User: What surface does this minibinder cover on its target, the DUF4911 domain-containing protein from Syntrophomonadaceae?

Target sequence: MLKGDIYAKIAPENIDRITRIIEAYENVGIVSTADRKNGLVIIRGTADTYEELKRILLNMPFRVEIVEEK

Starting binder sequence: NPENRIDPNRLTLTVRVRGRVVRAELEVDEDYSDEELDKVYGRVLFELLRRVRGLGVDVDNDRVFFEAARNFRRFRRAYWRRRRARRQQ

Backbone model:
């Protein structure tokens, strides 16, 4: 796992929504889909944006579960 | 109007910080898609945070993001309710 990457699980219908919100918020990160059927996404930031990304994800207008990394 | 009716043509995000009211907003077209609304939210959220940080006081970012998300959920429900009513006419 790269520093600044966050793995999250969401309802598959919200994958496009999370992507649009994150990418419209300037310079914080981008979203990649790891498994669309299971709603797994990777939100890619940097060490500098990680904390802000985490706060945004924890307060999305829909449910987002941050997946704990091993 | 926020108390009685949400304006479906303007997404306004409002947060109270240390007794101050901070607001950011953008106009929306009545025919925006879900995709367009989400992009507007991301843009207004960025502007809201910029204005909060411009106050120069310590602020709990979780509270700001929480209030913004609540504002957007209420707006989105009102927006789609109005759009559904128009389609049934």
């Amino acid at each position: 796992m790269l520093k600044g990457d966050i793995y999250a699980k969401i309802a598959p219908e919200n994958i496009d929504r999370i992507t649009r919100i994150i990418e419209a918020y300037e310079n914080v990160g981008i979203v990649s889909t790891a498994d669309r059927k299971n709603g797994l996404v990777i939100i890619r930031g940097t060490a500098d944006t990680y904390e802000e990304l985490k706060r945004i994800l924890l307060n999305m207008p829909f449910r987002v579960e941050i997946v704990e990394e091993k | 109007n926020p108390e009685n009716r949400i304006d479906p043509n303007r997404l306004t995000l409002t947060v109270r910080v240390r007794g101050r009211v901070v607001r950011a907003e953008l106009e929306v077209d009545e025919d925006y898609s879900d995709e367009e609304l989400d992009k507007v939210y991301g843009r207004v959220l960025f502007e809201l945070l910029r204005r909060v940080r411009g106050l120069g006081v310590d602020v709990d970012n979780d509270r700001v993001f929480f209030e913004a998300a609540r504002n957007f959920r209420r707006f989105r429900r009102a927006y789609w309710r109005r759009r559904r009513a128009r389609r049934q006419q």

Reply: It covers two helical stretches of the target and the loops that follow them. Target Ile21, Tyr25, Ile56 and Pro61 offer largely nonpolar surface, while Arg17, Arg20, Glu52 and Arg55 supply charges. The 89-residue binder meets this patch with two helices. Helix 1 lies mainly along the target's Arg17 to Glu26, and helix 2 mainly along Arg55 to Pro61. All structures and binding effects here are computed, not measured.

User: With the starting design as the baseline, what does F66M do?

Reply: Predicted binding is reduced. Binder Phe66, in helix 2, only grazes target Asn59, as does the more flexible methionine. Elsewhere, binder Lys39 comes close to target Arg20, and repulsion between these positive charges may contribute. The mutation is not kept.

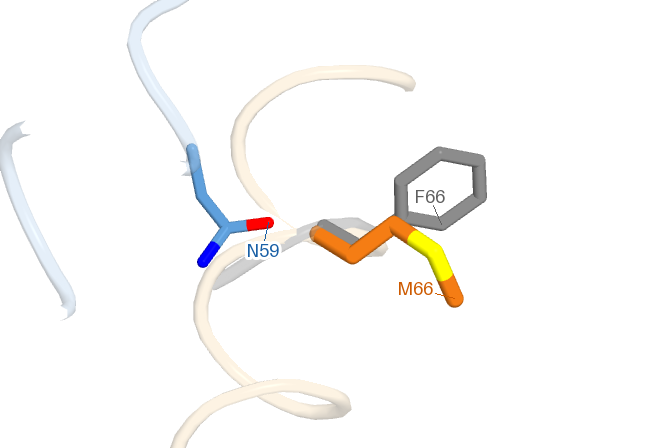
F66M beside target Asn59, with the old side chain in gray, the new one in orange and the target in blue. These views use one predicted model apiece and draw its polar contacts as dashes; the text follows the consensus of the predictions, so the two can differ.

User: What about G42E/L45Q?

Reply: Computed binding goes down sharply. In helix 1, binder Gly42 lightly touches target Ile21, Ala24 and Tyr25, and binder Leu45 rests against Tyr25. The mutant has no reliably predicted pose. Polar side chains probably suit this nonpolar patch poorly, though the two effects cannot be separated.

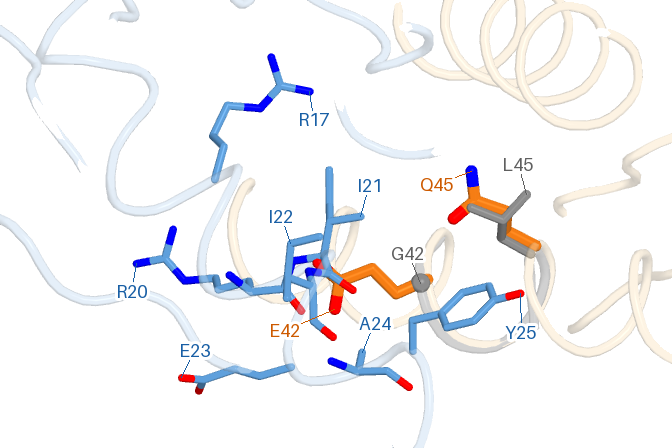
G42E/L45Q laid onto the baseline pose, near target Ile21, Ala24 and Tyr25.

User: How does G42D/F46D fare?

Reply: Predicted binding is much weaker. Binder Phe46 lies against target Tyr25 and Glu26 in the baseline, but the mutant cannot be placed with confidence. Plausibly, it suffers from losing an aromatic contact, bringing negative charge toward Glu26, or crowding the space at binder Gly42.

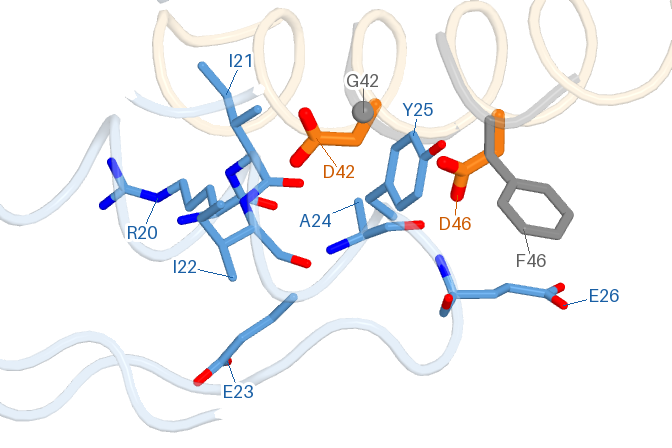
G42D/F46D overlaid on the baseline pose, with target Ala24, Tyr25 and Glu26.

User: And D62Y, in helix 2?

Reply: It is predicted to be very harmful. Binder Asp62 forms a salt bridge with target Arg55 and a hydrogen bond with target Asn59. Tyrosine is bulky and neutral, so it cannot replace that charge pairing. This may explain the loss, although the mutant's pose is uncertain.

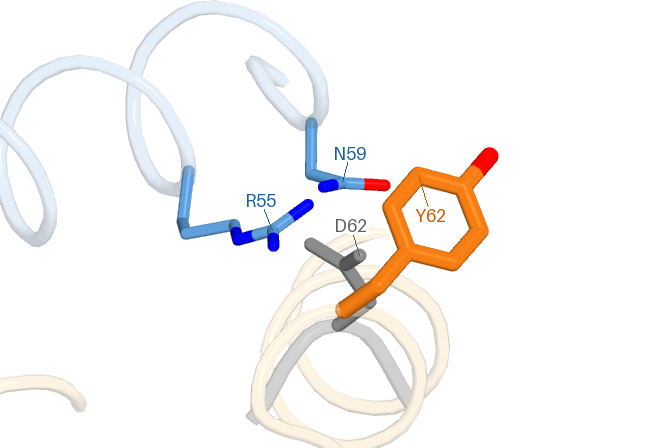
D62Y with target Arg55 and Asn59.

User: What happens with R43S?

Reply: This mutation is predicted to diminish binding. Binder Arg43, in helix 1, just brushes target Ala24, and serine does the same, so the contacts do not explain the result. The starting design remains the baseline.

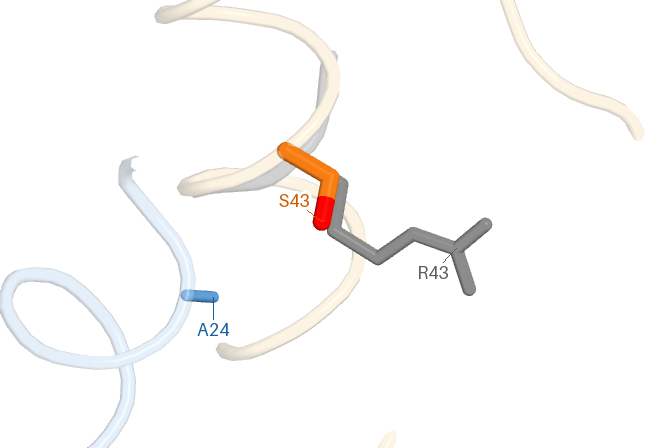
R43S next to target Ala24.

User: What does D34Q/N61Y do?

Reply: Predicted binding is improved. Neither original residue contacts the target steadily, whereas binder Gln34 in helix 1 now meets target Arg17, and binder Tyr61 in helix 2 lies against target Arg55. Amides and aromatic rings can both pack along arginine, which may help, but neither mutation can be credited alone.

Other contacts shift too. Binder Leu49, Phe65 and Ala69 gain contacts with target Tyr25, Glu52 and Asn59, respectively. Binder Tyr41 leaves target Pro61, and binder Asp62 loses its packing with Arg55 and its hydrogen bond to Asn59. This mutant becomes the baseline.

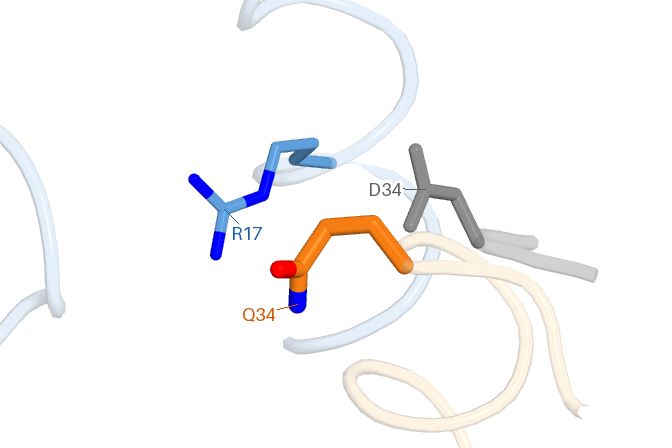
D34Q beside target Arg17.

User: How does F65Y compare with that baseline?

Reply: Computed binding goes down. Binder Phe65, in helix 2, sits against target Glu52, Arg55 and Ile56. Tyrosine hydrogen-bonds to Glu52 and contacts Arg55, Ile56 and Asn59, but binder Leu49 and Ala69 lose their new contacts. The hydrogen bond may not repay those losses and the cost of taking a hydroxyl out of water. Phe65 stays.

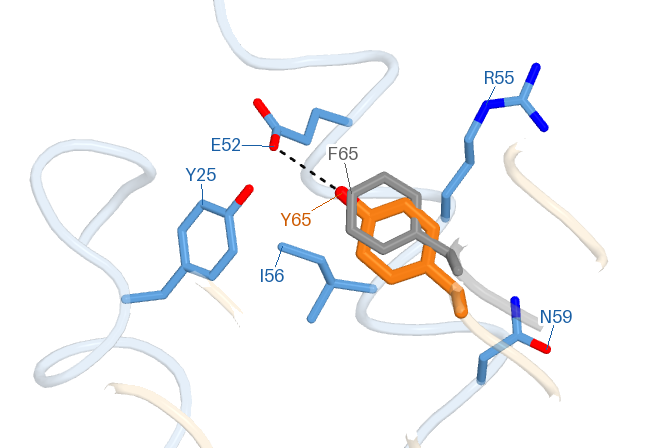
F65Y among target Tyr25, Glu52, Arg55, Ile56 and Asn59.

User: What about F66M on top of D34Q/N61Y?

Reply: Here it is predicted to boost binding. Either side chain still only skims target Asn59. However, binder Tyr41 regains target Pro61 and binder Phe65 regains Asn59, while binder Ala69 loses Asn59 and binder Glu35 approaches the like-charged target Asp16. The benefit may come from an indirect adjustment in packing. Since the same mutation reduces predicted binding in the starting design, its effect depends on the surrounding sequence. F66M joins the baseline.

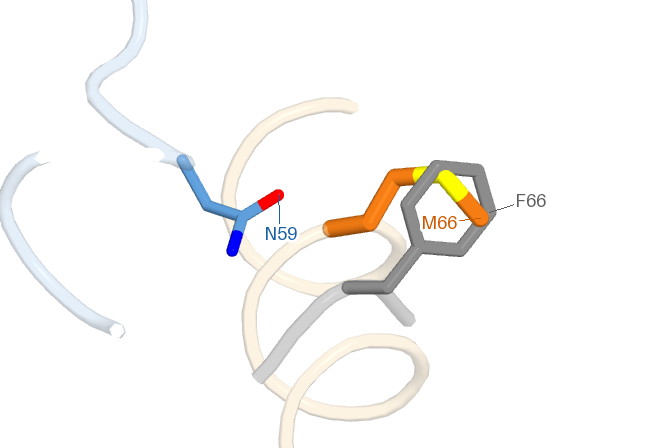
F66M with target Asn59.

User: What is the effect of Q34H/D62E?

Reply: Predicted binding is greatly reduced. Binder His34 lacks glutamine's steady contact with target Arg17. Binder Glu62 hydrogen-bonds to target Asn59 but gives up aspartate's packing and salt bridge with target Arg55. Either loss could matter, and the second suggests that side-chain length counts even when charge is preserved.

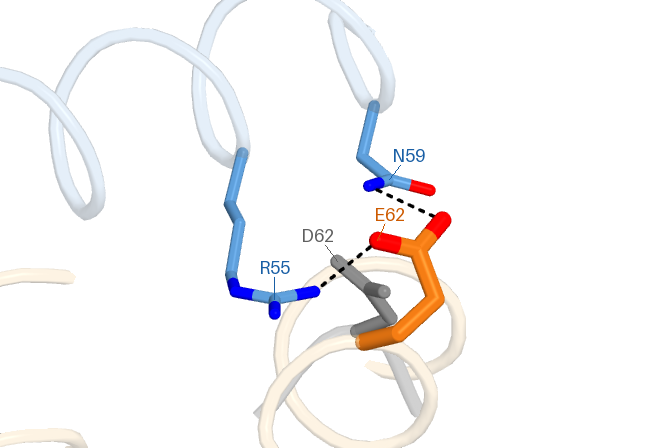
D62E near target Arg55 and Asn59.

User: And R73V?

Reply: It is predicted to diminish binding severely. Binder Arg73, in helix 2, leans on target Pro61, and no dependable pose emerges with valine. A short, branched side chain may fail to reach the proline, and valine is also less favorable in a helix.

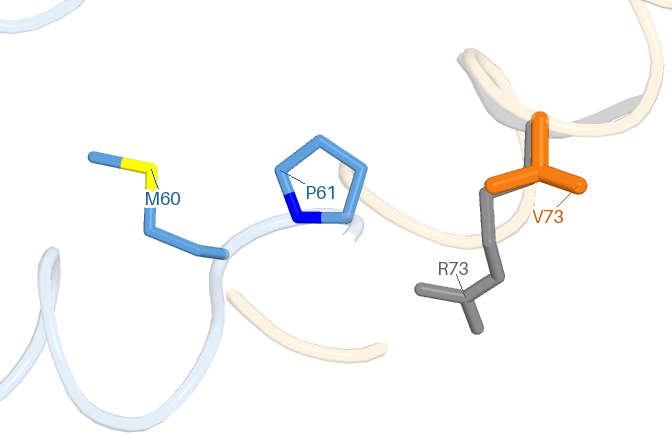
R73V beside target Met60 and Pro61.

User: How about Y41D/R73P?

Reply: Computed binding goes far down. In the baseline, binder Tyr41 in helix 1 spans target Ile21 and Pro61, and binder Arg73 also meets Pro61. The mutant's placement is uncertain. Aspartate puts a charge where a ring covers nonpolar surface, and proline tends to disrupt helices, so either could be responsible.

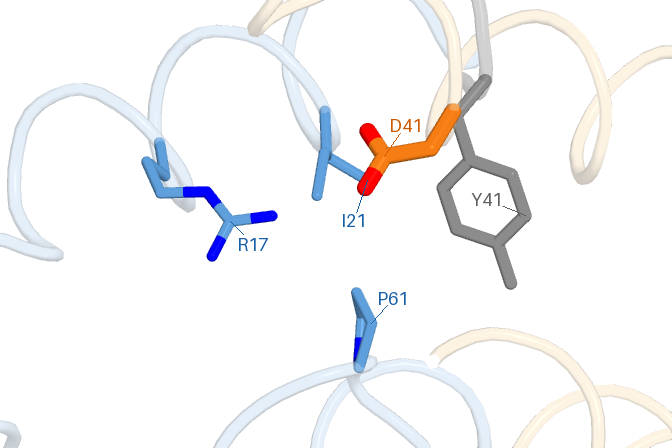
Y41D laid onto the baseline pose, with target Arg17, Ile21 and Pro61.

User: What does K39Q/G42L do?

Reply: The pair is predicted to be very harmful. Binder Lys39, in helix 1, contacts target Arg20 despite their like charges, and glutamine would remove that repulsion. Leucine, however, adds bulk where binder Gly42 already touches the target. Crowding may outweigh any relief, but there is no trustworthy pose to confirm it.

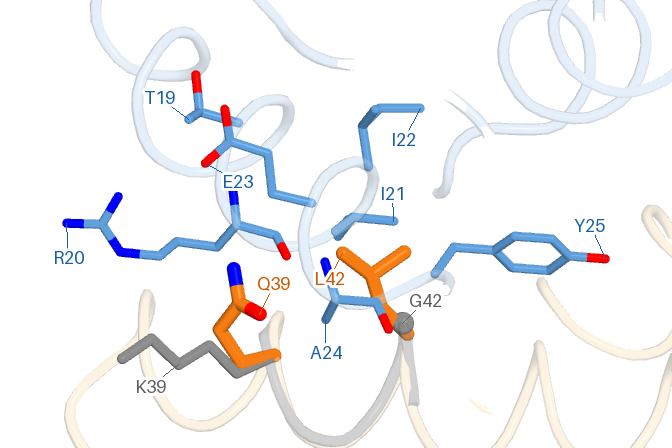
K39Q/G42L superimposed on the baseline pose, near target Arg20, Ile21, Ala24 and Tyr25.

User: What happens with Q34F?

Reply: Predicted binding is far weaker. Binder Gln34 rests against target Arg17, while the phenylalanine mutant has no clear binding pose. Although aromatic rings can stack on arginine, this position may fit a flexible polar side chain better.

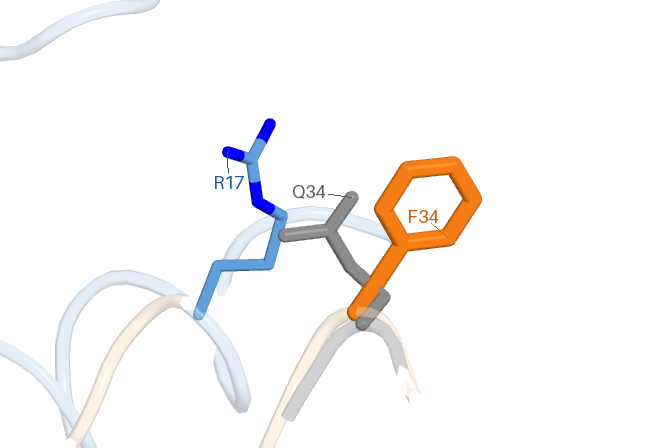
Q34F placed on the baseline pose beside target Arg17.

User: And E3P/Q34E?

Reply: Computed binding goes down steeply. Binder Glu34 keeps the contact with target Arg17 and adds a salt bridge, binder Asp38 gains one with target Arg20, and two like-charge encounters disappear. Binder position 3, in a loop, has no steady target contact before or after. These favorable-looking contacts do not explain the outcome, and neither mutation can be blamed alone.

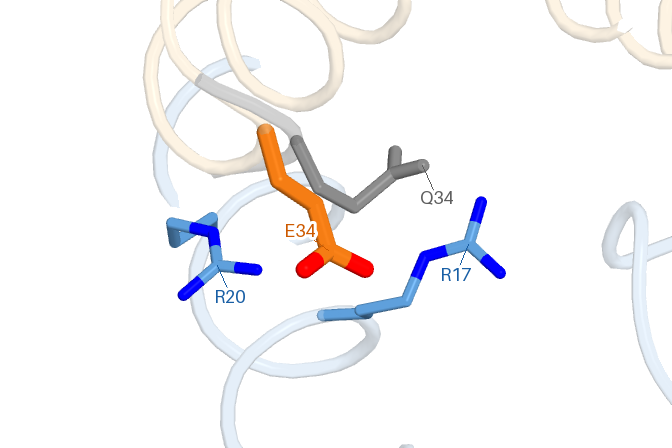
Q34E with target Arg17 and Arg20.

User: What does G42L do by itself?

Reply: Predicted binding is sharply reduced. Binder Gly42 sits close to target Ile21, Ala24 and Tyr25, and with leucine the complex cannot be modelled confidently. Leucine's chemistry should suit those neighbors, so lack of room is the likelier problem. The baseline is still D34Q/N61Y/F66M.

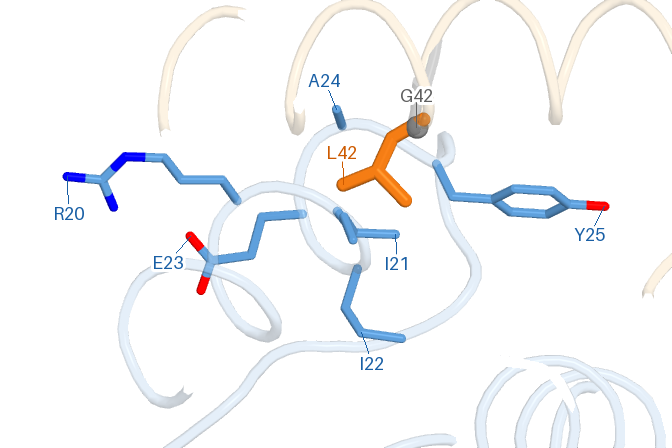
G42L overlaid on the baseline pose, facing target Ile21, Ala24 and Tyr25.

User: How does L49S fare?

Reply: Predicted binding is stronger. Binder Leu49, in helix 1, contacts target Tyr25, and serine keeps that contact while adding a hydrogen bond. A small hydroxyl-bearing side chain seems to suit the tyrosine's partly polar character. Binder Asp62 also recovers its hydrogen bond to target Asn59, binder Ala69 meets target Pro61, and binder Glu35 is no longer close to target Asp16. L49S is carried forward.

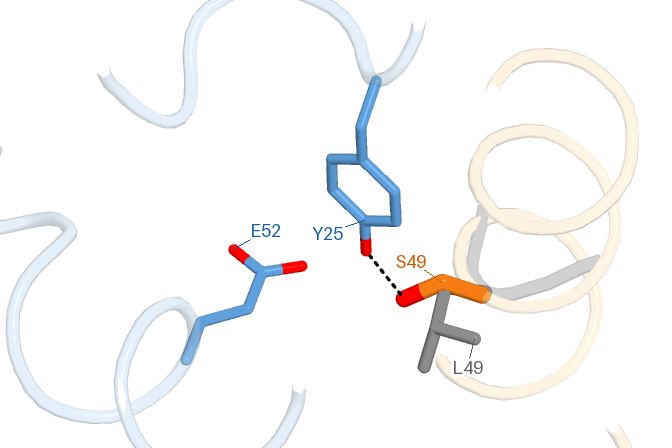
L49S near target Tyr25 and Glu52.

User: What about G42S?

Reply: It is predicted to be strongly harmful, and is not kept. Binder Gly42 makes only light contact with target Ile21, Ala24 and Tyr25, yet even serine leaves the pose unresolved. Every replacement tried here, alone or paired, fares badly, suggesting that the helix approaches too closely to accommodate these side chains.

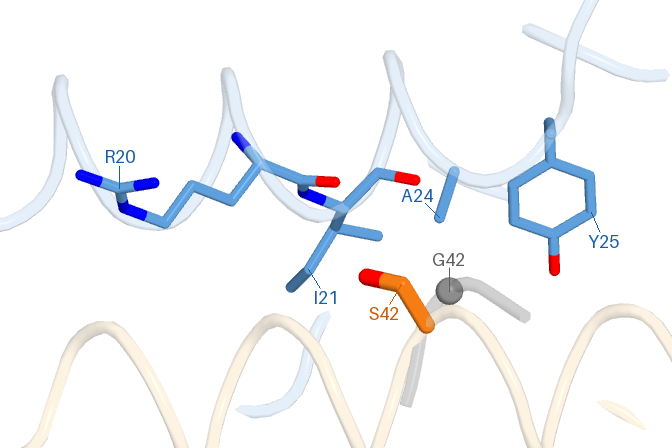
G42S with target Arg20, Ile21, Ala24 and Tyr25.

User: Which design ranks best overall?

Reply: The D34Q/L49S/N61Y/F66M mutant does. Its predicted binding is much stronger than the starting design's, and its interface is modelled with confidence.

Final binder sequence: NPENRIDPNRLTLTVRVRGRVVRAELEVDEDYSQEELDKVYGRVLFELSRRVRGLGVDVDYDRVFMEAARNFRRFRRAYWRRRRARRQQ

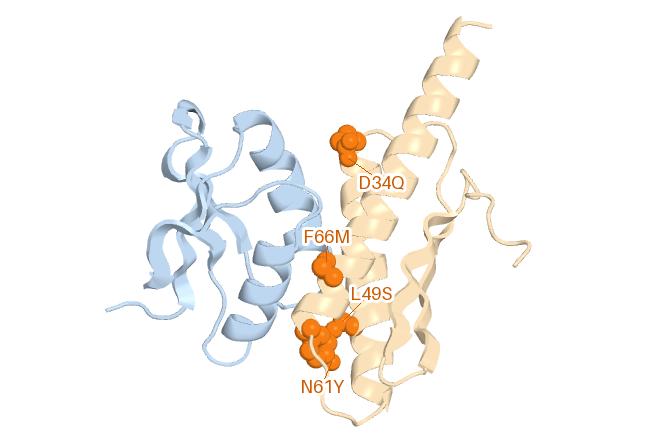
The whole final complex, with the target in pale blue, the binder in pale orange and side chains that differ from the start as orange spheres.

User: What does this target want from a binder?

Reply: The predictions favor close nonpolar packing supported by well-placed polar groups. On binder helix 1, that means glycine at 42, aromatic Tyr41 against target Ile21 and Pro61, and hydrophobic Leu45 and Phe46 against target Tyr25, with Ser49 hydrogen-bonding to that tyrosine. On helix 2, Phe65 covers target Ile56 and its neighbors, while Ala69, Phe72 and the long Arg73 gather around target Pro61.

For the target's charges, the favored design pairs binder Glu35, Asp38 and Asp62 with target Arg20, Arg17 and Arg55, respectively, and binder Arg53 with target Glu52. Binder Gln34 and Tyr61 add packing against target arginines, and Met66 is favored only in the design that has them.

The predictions argue against enlarging binder Gly42, putting phenylalanine at 34 or tyrosine at 62 or 65, and shortening Arg43 to serine or Arg73 to valine. Polar replacements at 41, 45 and 46 and proline at 73 also look risky, though they appear only in double mutants. An added hydrogen bond or salt bridge does not by itself ensure stronger predicted binding.